# A nanobody against a Flavobacteriaceae sulfotransferase domain protein

The target was a sulfotransferase domain-containing protein from Flavobacteriaceae.

Target sequence: MNSFGLKKNNSKIDGIHFITAFPKSGSSFISLVISDLLGYPIRDLIYSHFREQDIYLPELNKYLNQNIVSKHHTLATEPNIDILKENNIHPIILIRNLADVVISLRDHIVKTLKWPHFEVPLDFDQWNDKDQFNFLIEMAIPWYIFFYVSWRKVEKENKLRTKFICYEEFNQRPLEVFKQIFVHYNLNIDEDKILASMNNVKSMSKNKNRLNKGIIDRSSKLLTVDQINKIHDYTKFYPNIDFEPIL

Starting nanobody, numbered sequentially: QVQLVESGGGSVQAGGSLRLSCAASGSTSFIKTMAWFRQAPGKGREGVAVIDDDDFTLDAVKGRFTISQDNAKNTLYLQMNSLKPEDTAMYYCAASKKGWSVLYLVPPEDFHYWGQGTQVTVSS

Predicted structure:
């Protein structure tokens, strides 16, 4: 502050650091590291948990002139794209192998018996593995494919500047992935600061076995060939989209 | 329209363990984040552990506390191990329709539903 009580304001509005993700694709850890590193709070731009697929404009309007990180599971619907474009928001999109998503969803849903995209039968946790996986492949995977297709079309049509992050690449090379994220946001962040923030967030979280090598390969051992083929069959409705990153 | 009722508090000697429970009822399907907070005498409420809609968990006590959910009973738990006298506080269960921030603990302002609290006392 100078002698007249006026502040010299060097503050910069970086805006909304928008992440949208497959559920169960590591978005919580990634958003926490970005939040810790930049000093920006995490805020939702949705109405509620069960209305998480759409950006809720009254909520967005609260944050348009603030620095935040936002984590979502939003589709690239025309209204969502218009909102992002009008507000100059450039998303990060997190994706993951679909067969591994089925396993992760089953592990989660047998505990909660709830999911925001469909009703879960009350006795689901008592079903055998085959029926549980068949249910999730039929009820969940078409939405994940549509999520992926919607964002790939945005990319191909150059409607927004987008960046896709694969969960598998993040597990193998987390520092390189954060560098790409910050390049996408037009931020230059020292590697040692990124590593320090990753360690800080890890120290606050439980270091469980979820990131060991066996977890990534579980779908090939737990799903039948027919179940894997059914996942692949859903992609055939979108012949102009490259599904290799999520198959 | 979410009701939260904590239980499991009590007195324990340093190094001991306690398990807190929080029974949730009402419109719980709209909850995105659940957390445990604590408040020591003369201090503000501070976040202790949080669990989000991706089952990602954090704790503020370097892995001594574990937050978990029981999917059949609509119940949140806090397993408290290696308790220290500085863990003495009133412990609160809280729930939010919104996300959360890790910036130096989960801010209590983001939580819309609170239990009445359960006392934990750790003696030397």
């Amino acid at each position: 502050m100078n002698s007249f009580g006026l502040k010299k304001n060097n503050s910069k509005i970086d805006g909304i650091h928008f992440i949208t993700a497959f559920p169960k694709s590591g978005s919580s850890f990634i958003s926490l590291v970005i939040s810790d590193l930049l000093g920006y709070p995490i805020r939702d731009l949705i109405y509620s948990h069960f209305r998480e697929q759409d950006i809720y404009l009254p909520e967005l309007n609260k944050y348009l002139n603030q620095n935040i990180v936002s984590k979502h599971h939003t589709l690239a619907t025309e209204p969502n794209i218009d909102i992002l474009k009008e507000n100059n928001i450039h998303p990060i999109i997190l994706i993951r192998n679909l067969a591994d998503v089925v396993i992760s969803l089953r592990d989660h849903i047998v505990k909660t018996l709830k999911w925001p995209h469909f009703e879960v039968p009350l006795d689901f946790d008592q079903w055998n593995d085959k029926d549980q996986f068949n249910f999730l492949i039929e009820m969940a995977i078409p939405w994940y494919i549509f999520f992926y297709v919607s964002w790939r079309k945005v990319e191909k049509e150059n409607k927004l500047r987008t960046k896709f992050i694969c969960y598998e690449e993040f597990n193998q090379r987390p520092l390189e992935v954060f560098k790409q994220i910050f390049v996408h946001y037009n931020l230059n962040i020292d590697e040692d600061k990124i590593l320090a923030s990753m360690n800080n967030v890890k120290s606050m979280s439980k270091n469980k076995n979820r990131l060991n090598k066996g977890i990534i390969d579980r779908s090939s051992k737990l799903l039948t060939v027919d179940q894997i083929n059914k996942i692949h069959d859903y992609t055939k409705f979108y012949p102009n989209i490259d599904f290799e990153p999520i198959l | 329209q979410v009701q939260l009722v904590e239980s499991g508090g009590g007195s324990v000697q340093a190094g001991g363990s306690l398990r807190l429970s929080c029974a949730a009822s009402g419109s719980t399907s709209f909850i995105k984040t659940m957390a445990w907070f604590r408040q020591a005498p003369g201090k503000g409420r501070e976040g202790v552990a949080v669990i989000d809609d991706d089952d990602f968990t954090l704790d503020a006590v370097k892995g001594r506390f574990t937050i978990s959910q029981d999917n059949a009973k609509n119940t949140l738990y806090l397993q408290m191990n290696s308790l220290k006298p500085e863990d003495t506080a009133m412990y609160y269960c809280a729930a939010s329709k919104k996300g959360w921030s890790v910036l130096y603990l989960v801010p209590p302002e983001d939580f819309h539903y609170w239990g009445q609290g359960t006392q934990v006392t750790v003696s030397s």

All structures and mutation effects were inferred from computational predictions, and none was measured.

## 1. W100L and V102F

Within the binder, W100L and V102F together greatly increased predicted affinity. In CDR3, Trp100 had rested against target Leu32, whereas the smaller Leu100 only grazed Leu32 and Ile42. Phe102 kept the valine's contacts with target Leu32 and Met204 and extended to Ser35 and Asp36, perhaps covering this helical surface better.

The pose also shifted. Binder Asp54 gained a hydrogen bond to target His108, and Asp55 a backbone bond to Asn207. Binder Lys32 lost its salt bridge to target Asp44 but settled against His49, while binder Asp52 let go of Ser28 and Lys71. Neither mutation could be credited alone, and both were kept in the new incumbent, the best design so far.

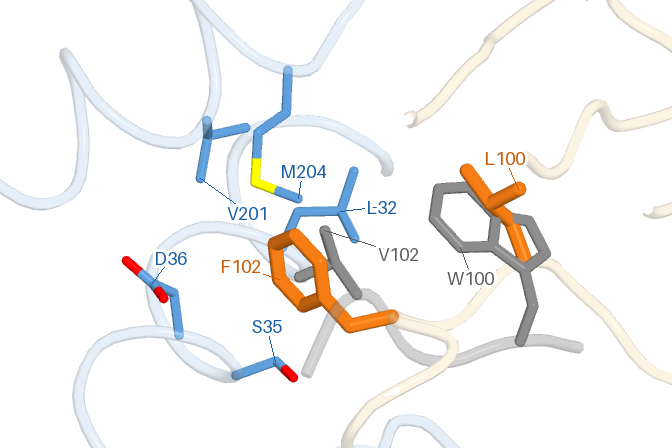
W100L and V102F near target Leu32, Ser35, Asp36 and Met204, with old side chains gray, new ones orange and target residues blue. These views use one predicted model apiece and draw its polar contacts as dashes; a bond that most other predictions lack is treated as absent in the text.

## 2. D54N and V106I

When D54N and V106I were put into the binder, predicted affinity fell sharply. In CDR2, Asp54 had formed salt bridges with target Lys24 and Arg210 and a hydrogen bond with His108. Asparagine has a similar shape but lacks the charge that suits this basic patch. Isoleucine enlarged CDR3's Val106, which lay against target Arg43. The variant could not be placed reliably, so the incumbent stayed.

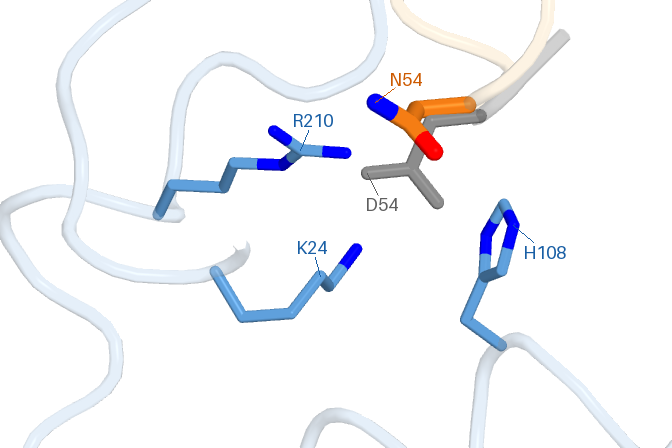
D54N, overlaid on the incumbent's pose, near target Lys24, His108 and Arg210.

## 3. D54P and L105K

The predicted effect of D54P with L105K was strongly detrimental. Proline removed Asp54's charge and constrained the CDR2 backbone. In CDR3, lysine put a charge where Leu105 had covered target Gly39 and Pro41, a largely nonpolar stretch of loop. Either could have hurt, but no dependable pose emerged to distinguish them.

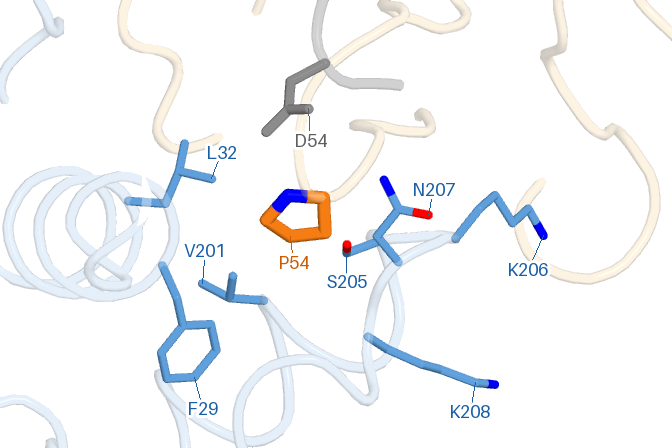
D54P, overlaid on the incumbent's pose, with target Phe29, Leu32 and Ser205 to Lys208.

## 4. D53L and D54N

The verdict on D53L with D54N was much worse predicted binding. Binder Asp53 had only brushed target His108 and Thr112, so it had little direct contact to lose. The arrangement of the complex was uncertain, but the missing charge at 54, opposite target Lys24 and Arg210, seemed the likelier cause.

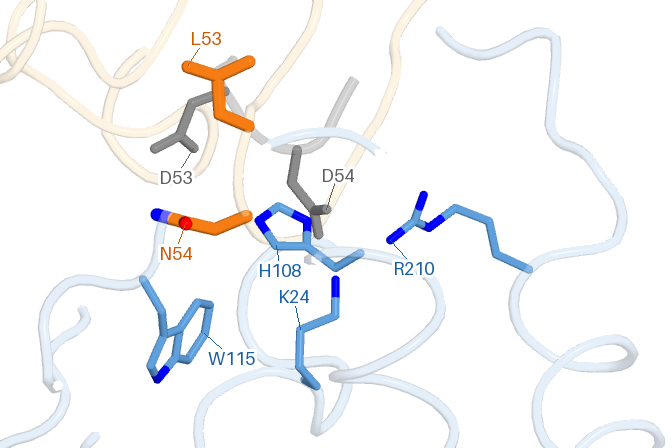
D53L and D54N with target Lys24, His108, Trp115 and Arg210.

## 5. D54N and L100D

The variant carrying D54N and L100D had far lower predicted affinity than the incumbent. It took a carboxylate away from the target's basic patch and added one in CDR3, near the hydrophobic target residues Leu32 and Ile42. No convincing pose was found. D54N had now fared badly with three different partners, which cast suspicion on it without isolating it.

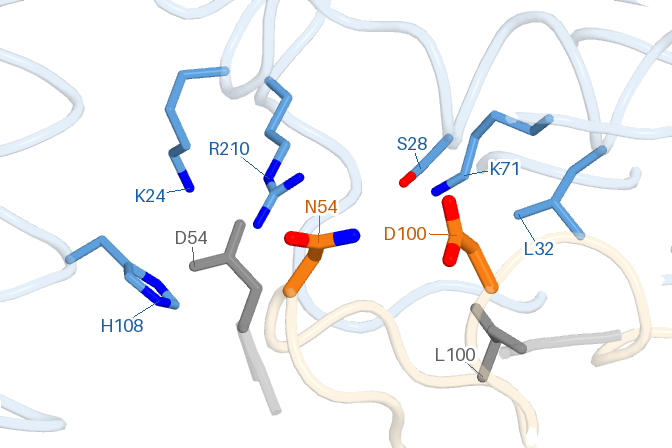
D54N and L100D, overlaid on the incumbent's pose, near target Lys24, Leu32, His108 and Arg210.

## 6. G99D and L105V

Within CDR3, G99D and L105V markedly decreased predicted affinity. The backbone of binder Gly99 had hydrogen-bonded to target Asp44, so an aspartate here risked repulsion. Valine shortened the side chain that had reached target Gly39 and Pro41. Without a trustworthy pose, both explanations remained conjecture.

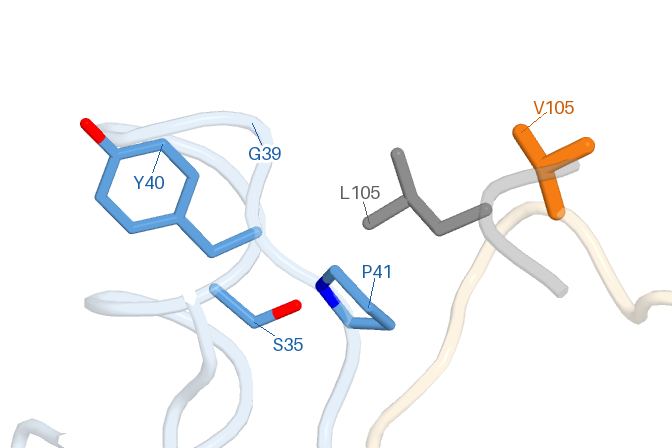
L105V, overlaid on the incumbent's pose, near target Ser35, Gly39, Tyr40 and Pro41.

## 7. K98R and S101A

With K98R and S101A in CDR3, expected affinity dropped steeply. Binder Lys98 had paired with target Glu59 and hydrogen-bonded to Tyr63, while sitting close to the like-charged Arg43. Arginine kept the charge but added bulk. Alanine removed the Ser101 hydroxyl that had bonded to the backbone of target Ile42. Both changes looked conservative, yet the binder could no longer be positioned with confidence.

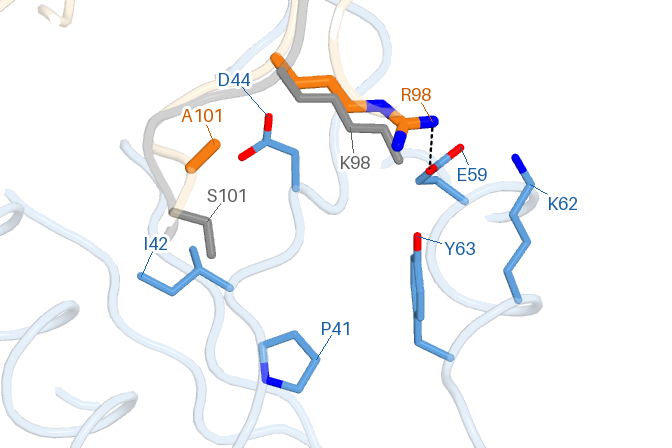
K98R and S101A with target Ile42, Asp44, Glu59 and Tyr63.

## 8. D55N and V106Y

The computed effect of D55N with V106Y on affinity was severely detrimental. In CDR2, Asn55 kept the backbone hydrogen bond to target Asn207 but lost the aspartate's salt bridge to Lys111. Despite its size, Tyr106 made only glancing contact with target Arg43, where valine had packed. The pose moved, and either loss may have contributed.

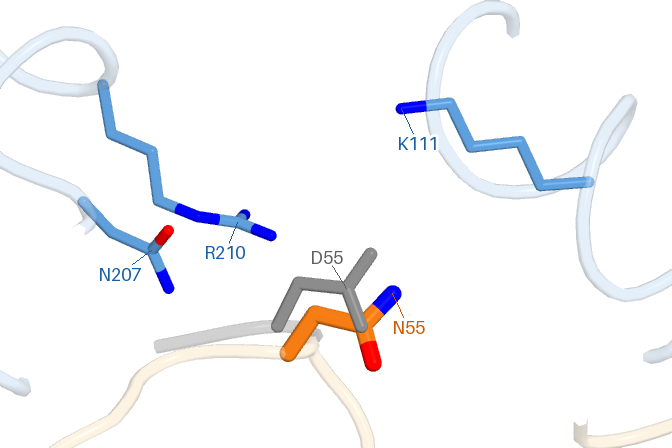
D55N near target Lys111, Asn207 and Arg210.

## 9. L100W and Y104R

Predicted binding was judged much worse with L100W and Y104R. The restored Trp100 again leaned on target Leu32, and Arg104 replaced the tyrosine's hydrogen bond to target Asp36 with a salt bridge. Binder Asp54 also gained packing on Lys24.

Elsewhere, however, binder Thr57 lost target Lys206, Leu105 lost Gly39, and Asp59 lost its backbone pairing with Met204. Attractive local contacts had apparently come at the expense of the wider fit.

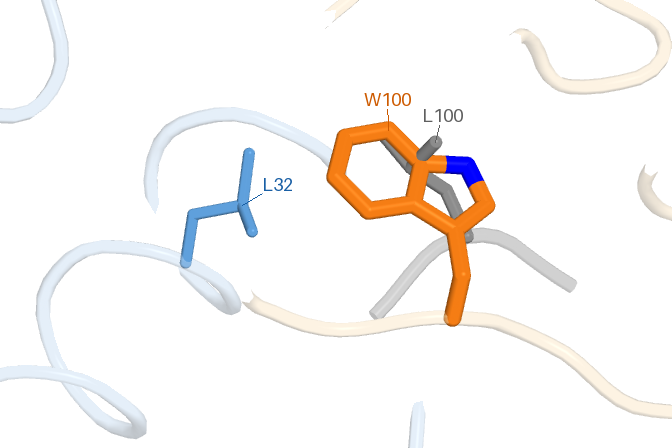
L100W beside target Leu32.

## 10. D54A and T57P

Against the incumbent, the D54A and T57P variant had much lower modelled affinity. Alanine could supply none of Asp54's salt bridges. Also in CDR2, Thr57 had lain against target Lys206 and hydrogen-bonded to its backbone, whereas proline has no hydrogen-bond donor and restricts the loop. The prediction gave no reliable placement.

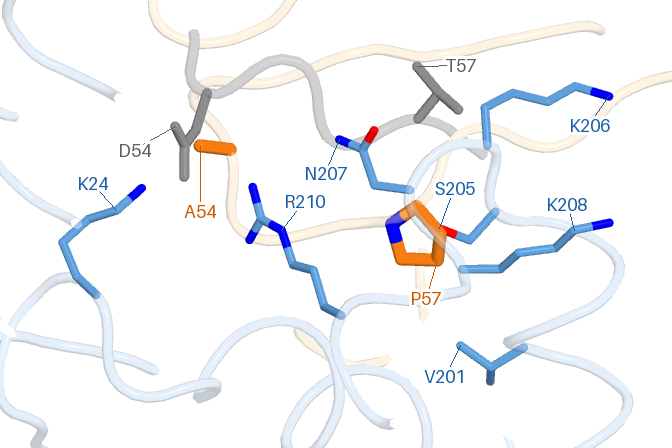
D54A and T57P, overlaid on the incumbent's pose, near target Lys24, Lys206 and Arg210.

## 11. D59L and L105I

Within the binder, D59L and L105I greatly reduced predicted affinity. CDR2's Asp59 had bonded to target Met204 backbone to backbone, which leucine could in principle also do. Isoleucine kept Leu105's hydrophobicity but changed its branching beside target Gly39 and Pro41. The pose was unresolved, and the earlier contacts did not readily explain so large a loss.

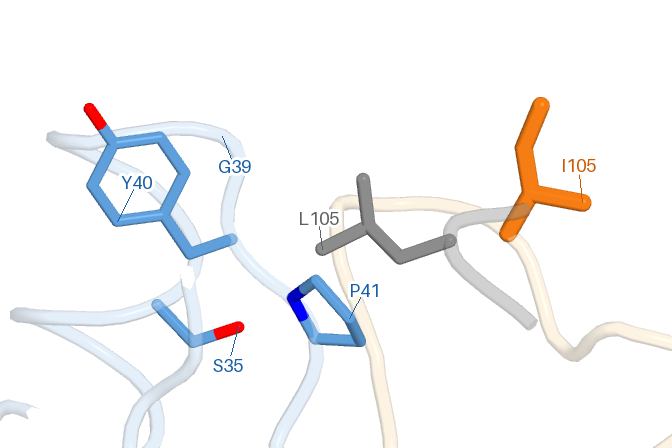
L105I, overlaid on the incumbent's pose, near target Ser35, Gly39, Tyr40 and Pro41.

## 12. D53T and D54S

When D53T and D54S entered CDR2, predicted affinity fell a long way. Neither new residue held a steady contact, so position 54's links to target Lys24, His108 and Arg210 disappeared. The binder shifted, also separating its Asp55 from target Asn207, Thr57 from Lys206 and Phe102 from Ser35. This suggested that Asp54 helped anchor the whole pose, and that small hydroxyl side chains could not substitute here.

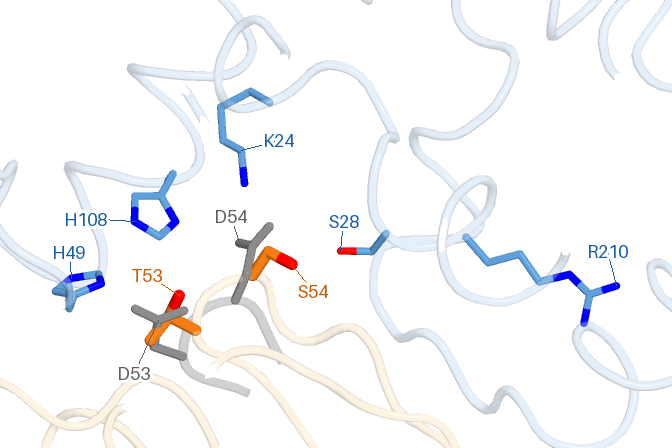
D53T and D54S with target Lys24, His49, His108 and Arg210.

## 13. G99T and S101G

The expected effect of G99T with S101G on affinity was heavily detrimental. Threonine put a branched side chain where binder Gly99 had approached target Asp44. Glycine removed Ser101's hydrogen bond and packing with target Ile42. No credible pose remained to separate possible crowding at 99 from lost contact at 101.

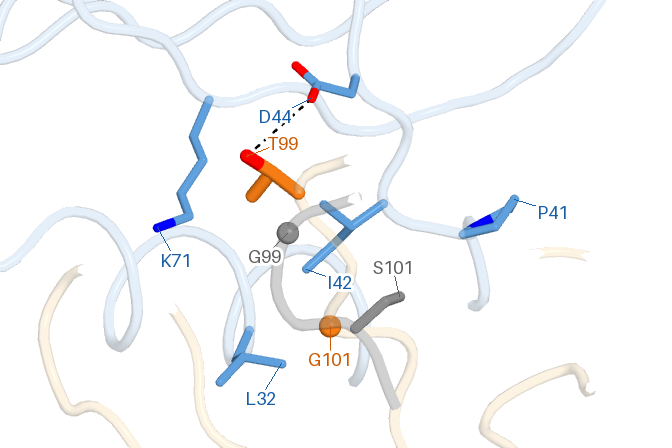
G99T and S101G near target Pro41, Ile42 and Asp44.

## 14. K32Q and D59W

For K32Q with D59W, the verdict was substantially worse predicted binding. Glutamine shortened and neutralized CDR1's Lys32, which had rested on target His49. Tryptophan added a bulky ring where binder Asp59 met the backbone of target Met204. It may have disturbed that close approach, although the complex was too uncertain to tell.

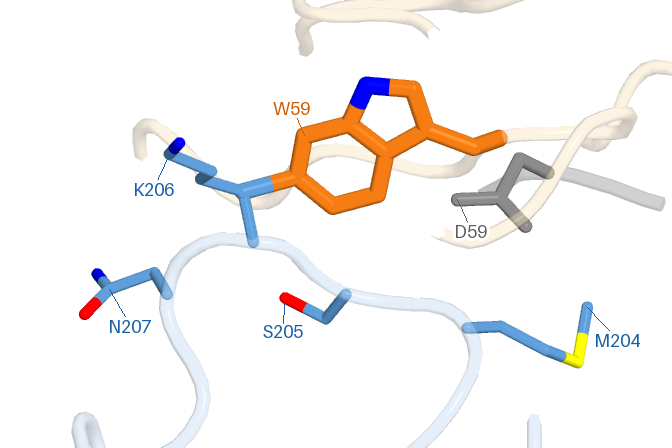
D59W beside target Met204, Ser205, Lys206 and Asn207.

## 15. F56V and P107I

The F56V and P107I variant was predicted to bind far more weakly than the incumbent. In CDR2, Phe56 had nestled against target Ser28, Leu32 and Ser205, a space valine probably could not fill. Binder Pro107 had scarcely reached target Arg43 but may have shaped CDR3. The variant had no well-defined pose.

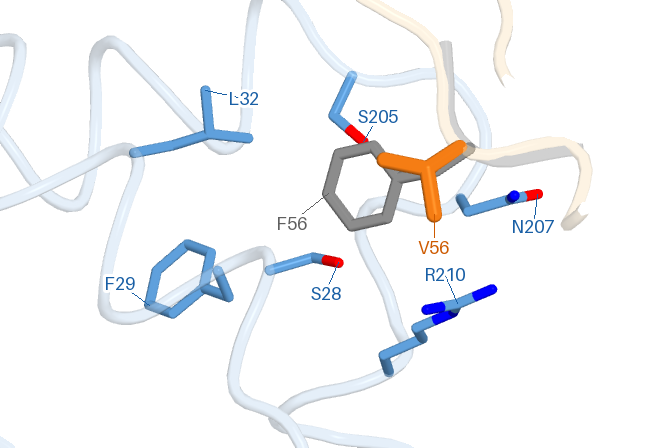
F56V, overlaid on the incumbent's pose, near target Ser28, Leu32, Ser205 and Arg210.

## 16. Y104D and V106T

Within CDR3, Y104D and V106T sharply decreased computed affinity. Asp104 lost the tyrosine's hydrogen bond to target Asp36 and may have been repelled by it. The more polar Thr106 did not maintain valine's contact with target Arg43. As the pose shifted, binder Lys98 parted from target Tyr63, and Ser101 and Phe102 lost their packing on Ile42 and Ser35, respectively.

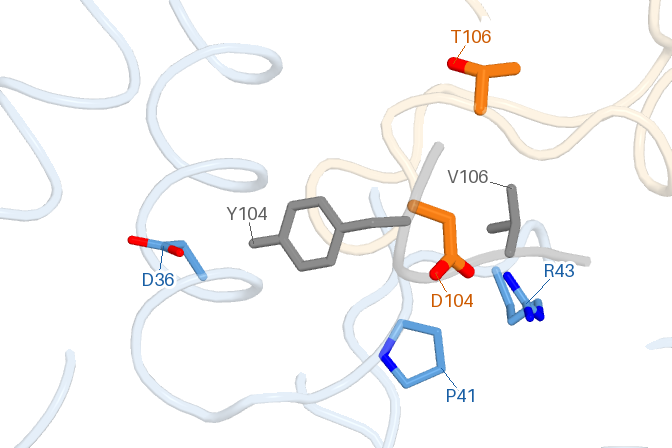
Y104D and V106T near target Asp36, Pro41 and Arg43.

## 17. T57S and G99S

When T57S and G99S were put into the binder, predicted affinity rose. Ser57 gave up threonine's hydrogen bond and packing with target Lys206, only skimming Met204 to Asn207, and binder Lys98 lost its bond to Tyr63. Ser99, however, kept the backbone hydrogen bond to target Asp44 and added a side-chain one.

That bond was a plausible source of the gain, though neither mutation was tested alone. Serine offers a hydroxyl without aspartate's charge or threonine's branching. Both mutations were carried forward.

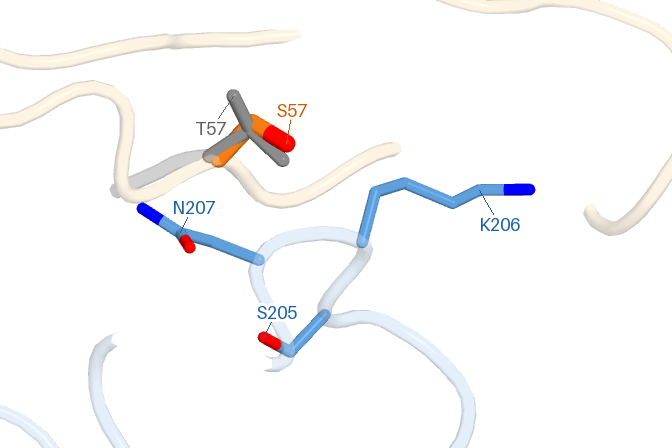
T57S beside target Ser205, Lys206 and Asn207.

## What the predictions favored

The best design was variant 17, which combined T57S, G99S, W100L and V102F. Its predicted binding was far better than the starting nanobody's, although its modelled interface was only moderately confident.

Final sequence: QVQLVESGGGSVQAGGSLRLSCAASGSTSFIKTMAWFRQAPGKGREGVAVIDDDDFSLDAVKGRFTISQDNAKNTLYLQMNSLKPEDTAMYYCAASKKSLSFLYLVPPEDFHYWGQGTQVTVSS

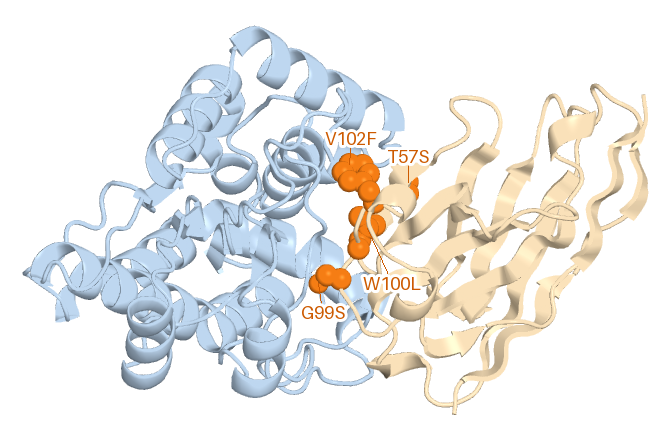
The final complex, with the target pale blue, the binder pale orange and side chains that differ from the start as orange spheres.

In CDR2, the predictions favored an aspartate at 54, facing target Lys24, His108 and Arg210. Every variant that replaced it fared far worse. Binder Asp59 also suited its site, pairing with the backbone of target Met204 and, in the final design, forming a salt bridge with Lys206.

Around target Leu32 and Met204, they favored hydrophobic side chains, supplied by binder Phe56, Leu58, Leu100 and Phe102. Along the target's Gly39 to Asp44 loop, they favored small hydroxyl donors at 99 and 101, for Asp44 and the Ile42 backbone, with Leu105 covering Pro41 and Val106 against Arg43. Binder Tyr104 hydrogen-bonded to target Asp36, and Asp110 paired with Arg43.

Because mutations always came in pairs, the warnings were inferences too. The predictions disfavored removing the CDR2 charges at 54, 55 or 59, placing acids near target Asp36 or Asp44, putting charges on nonpolar surfaces, shrinking Phe56, and stripping the hydroxyl from Ser101.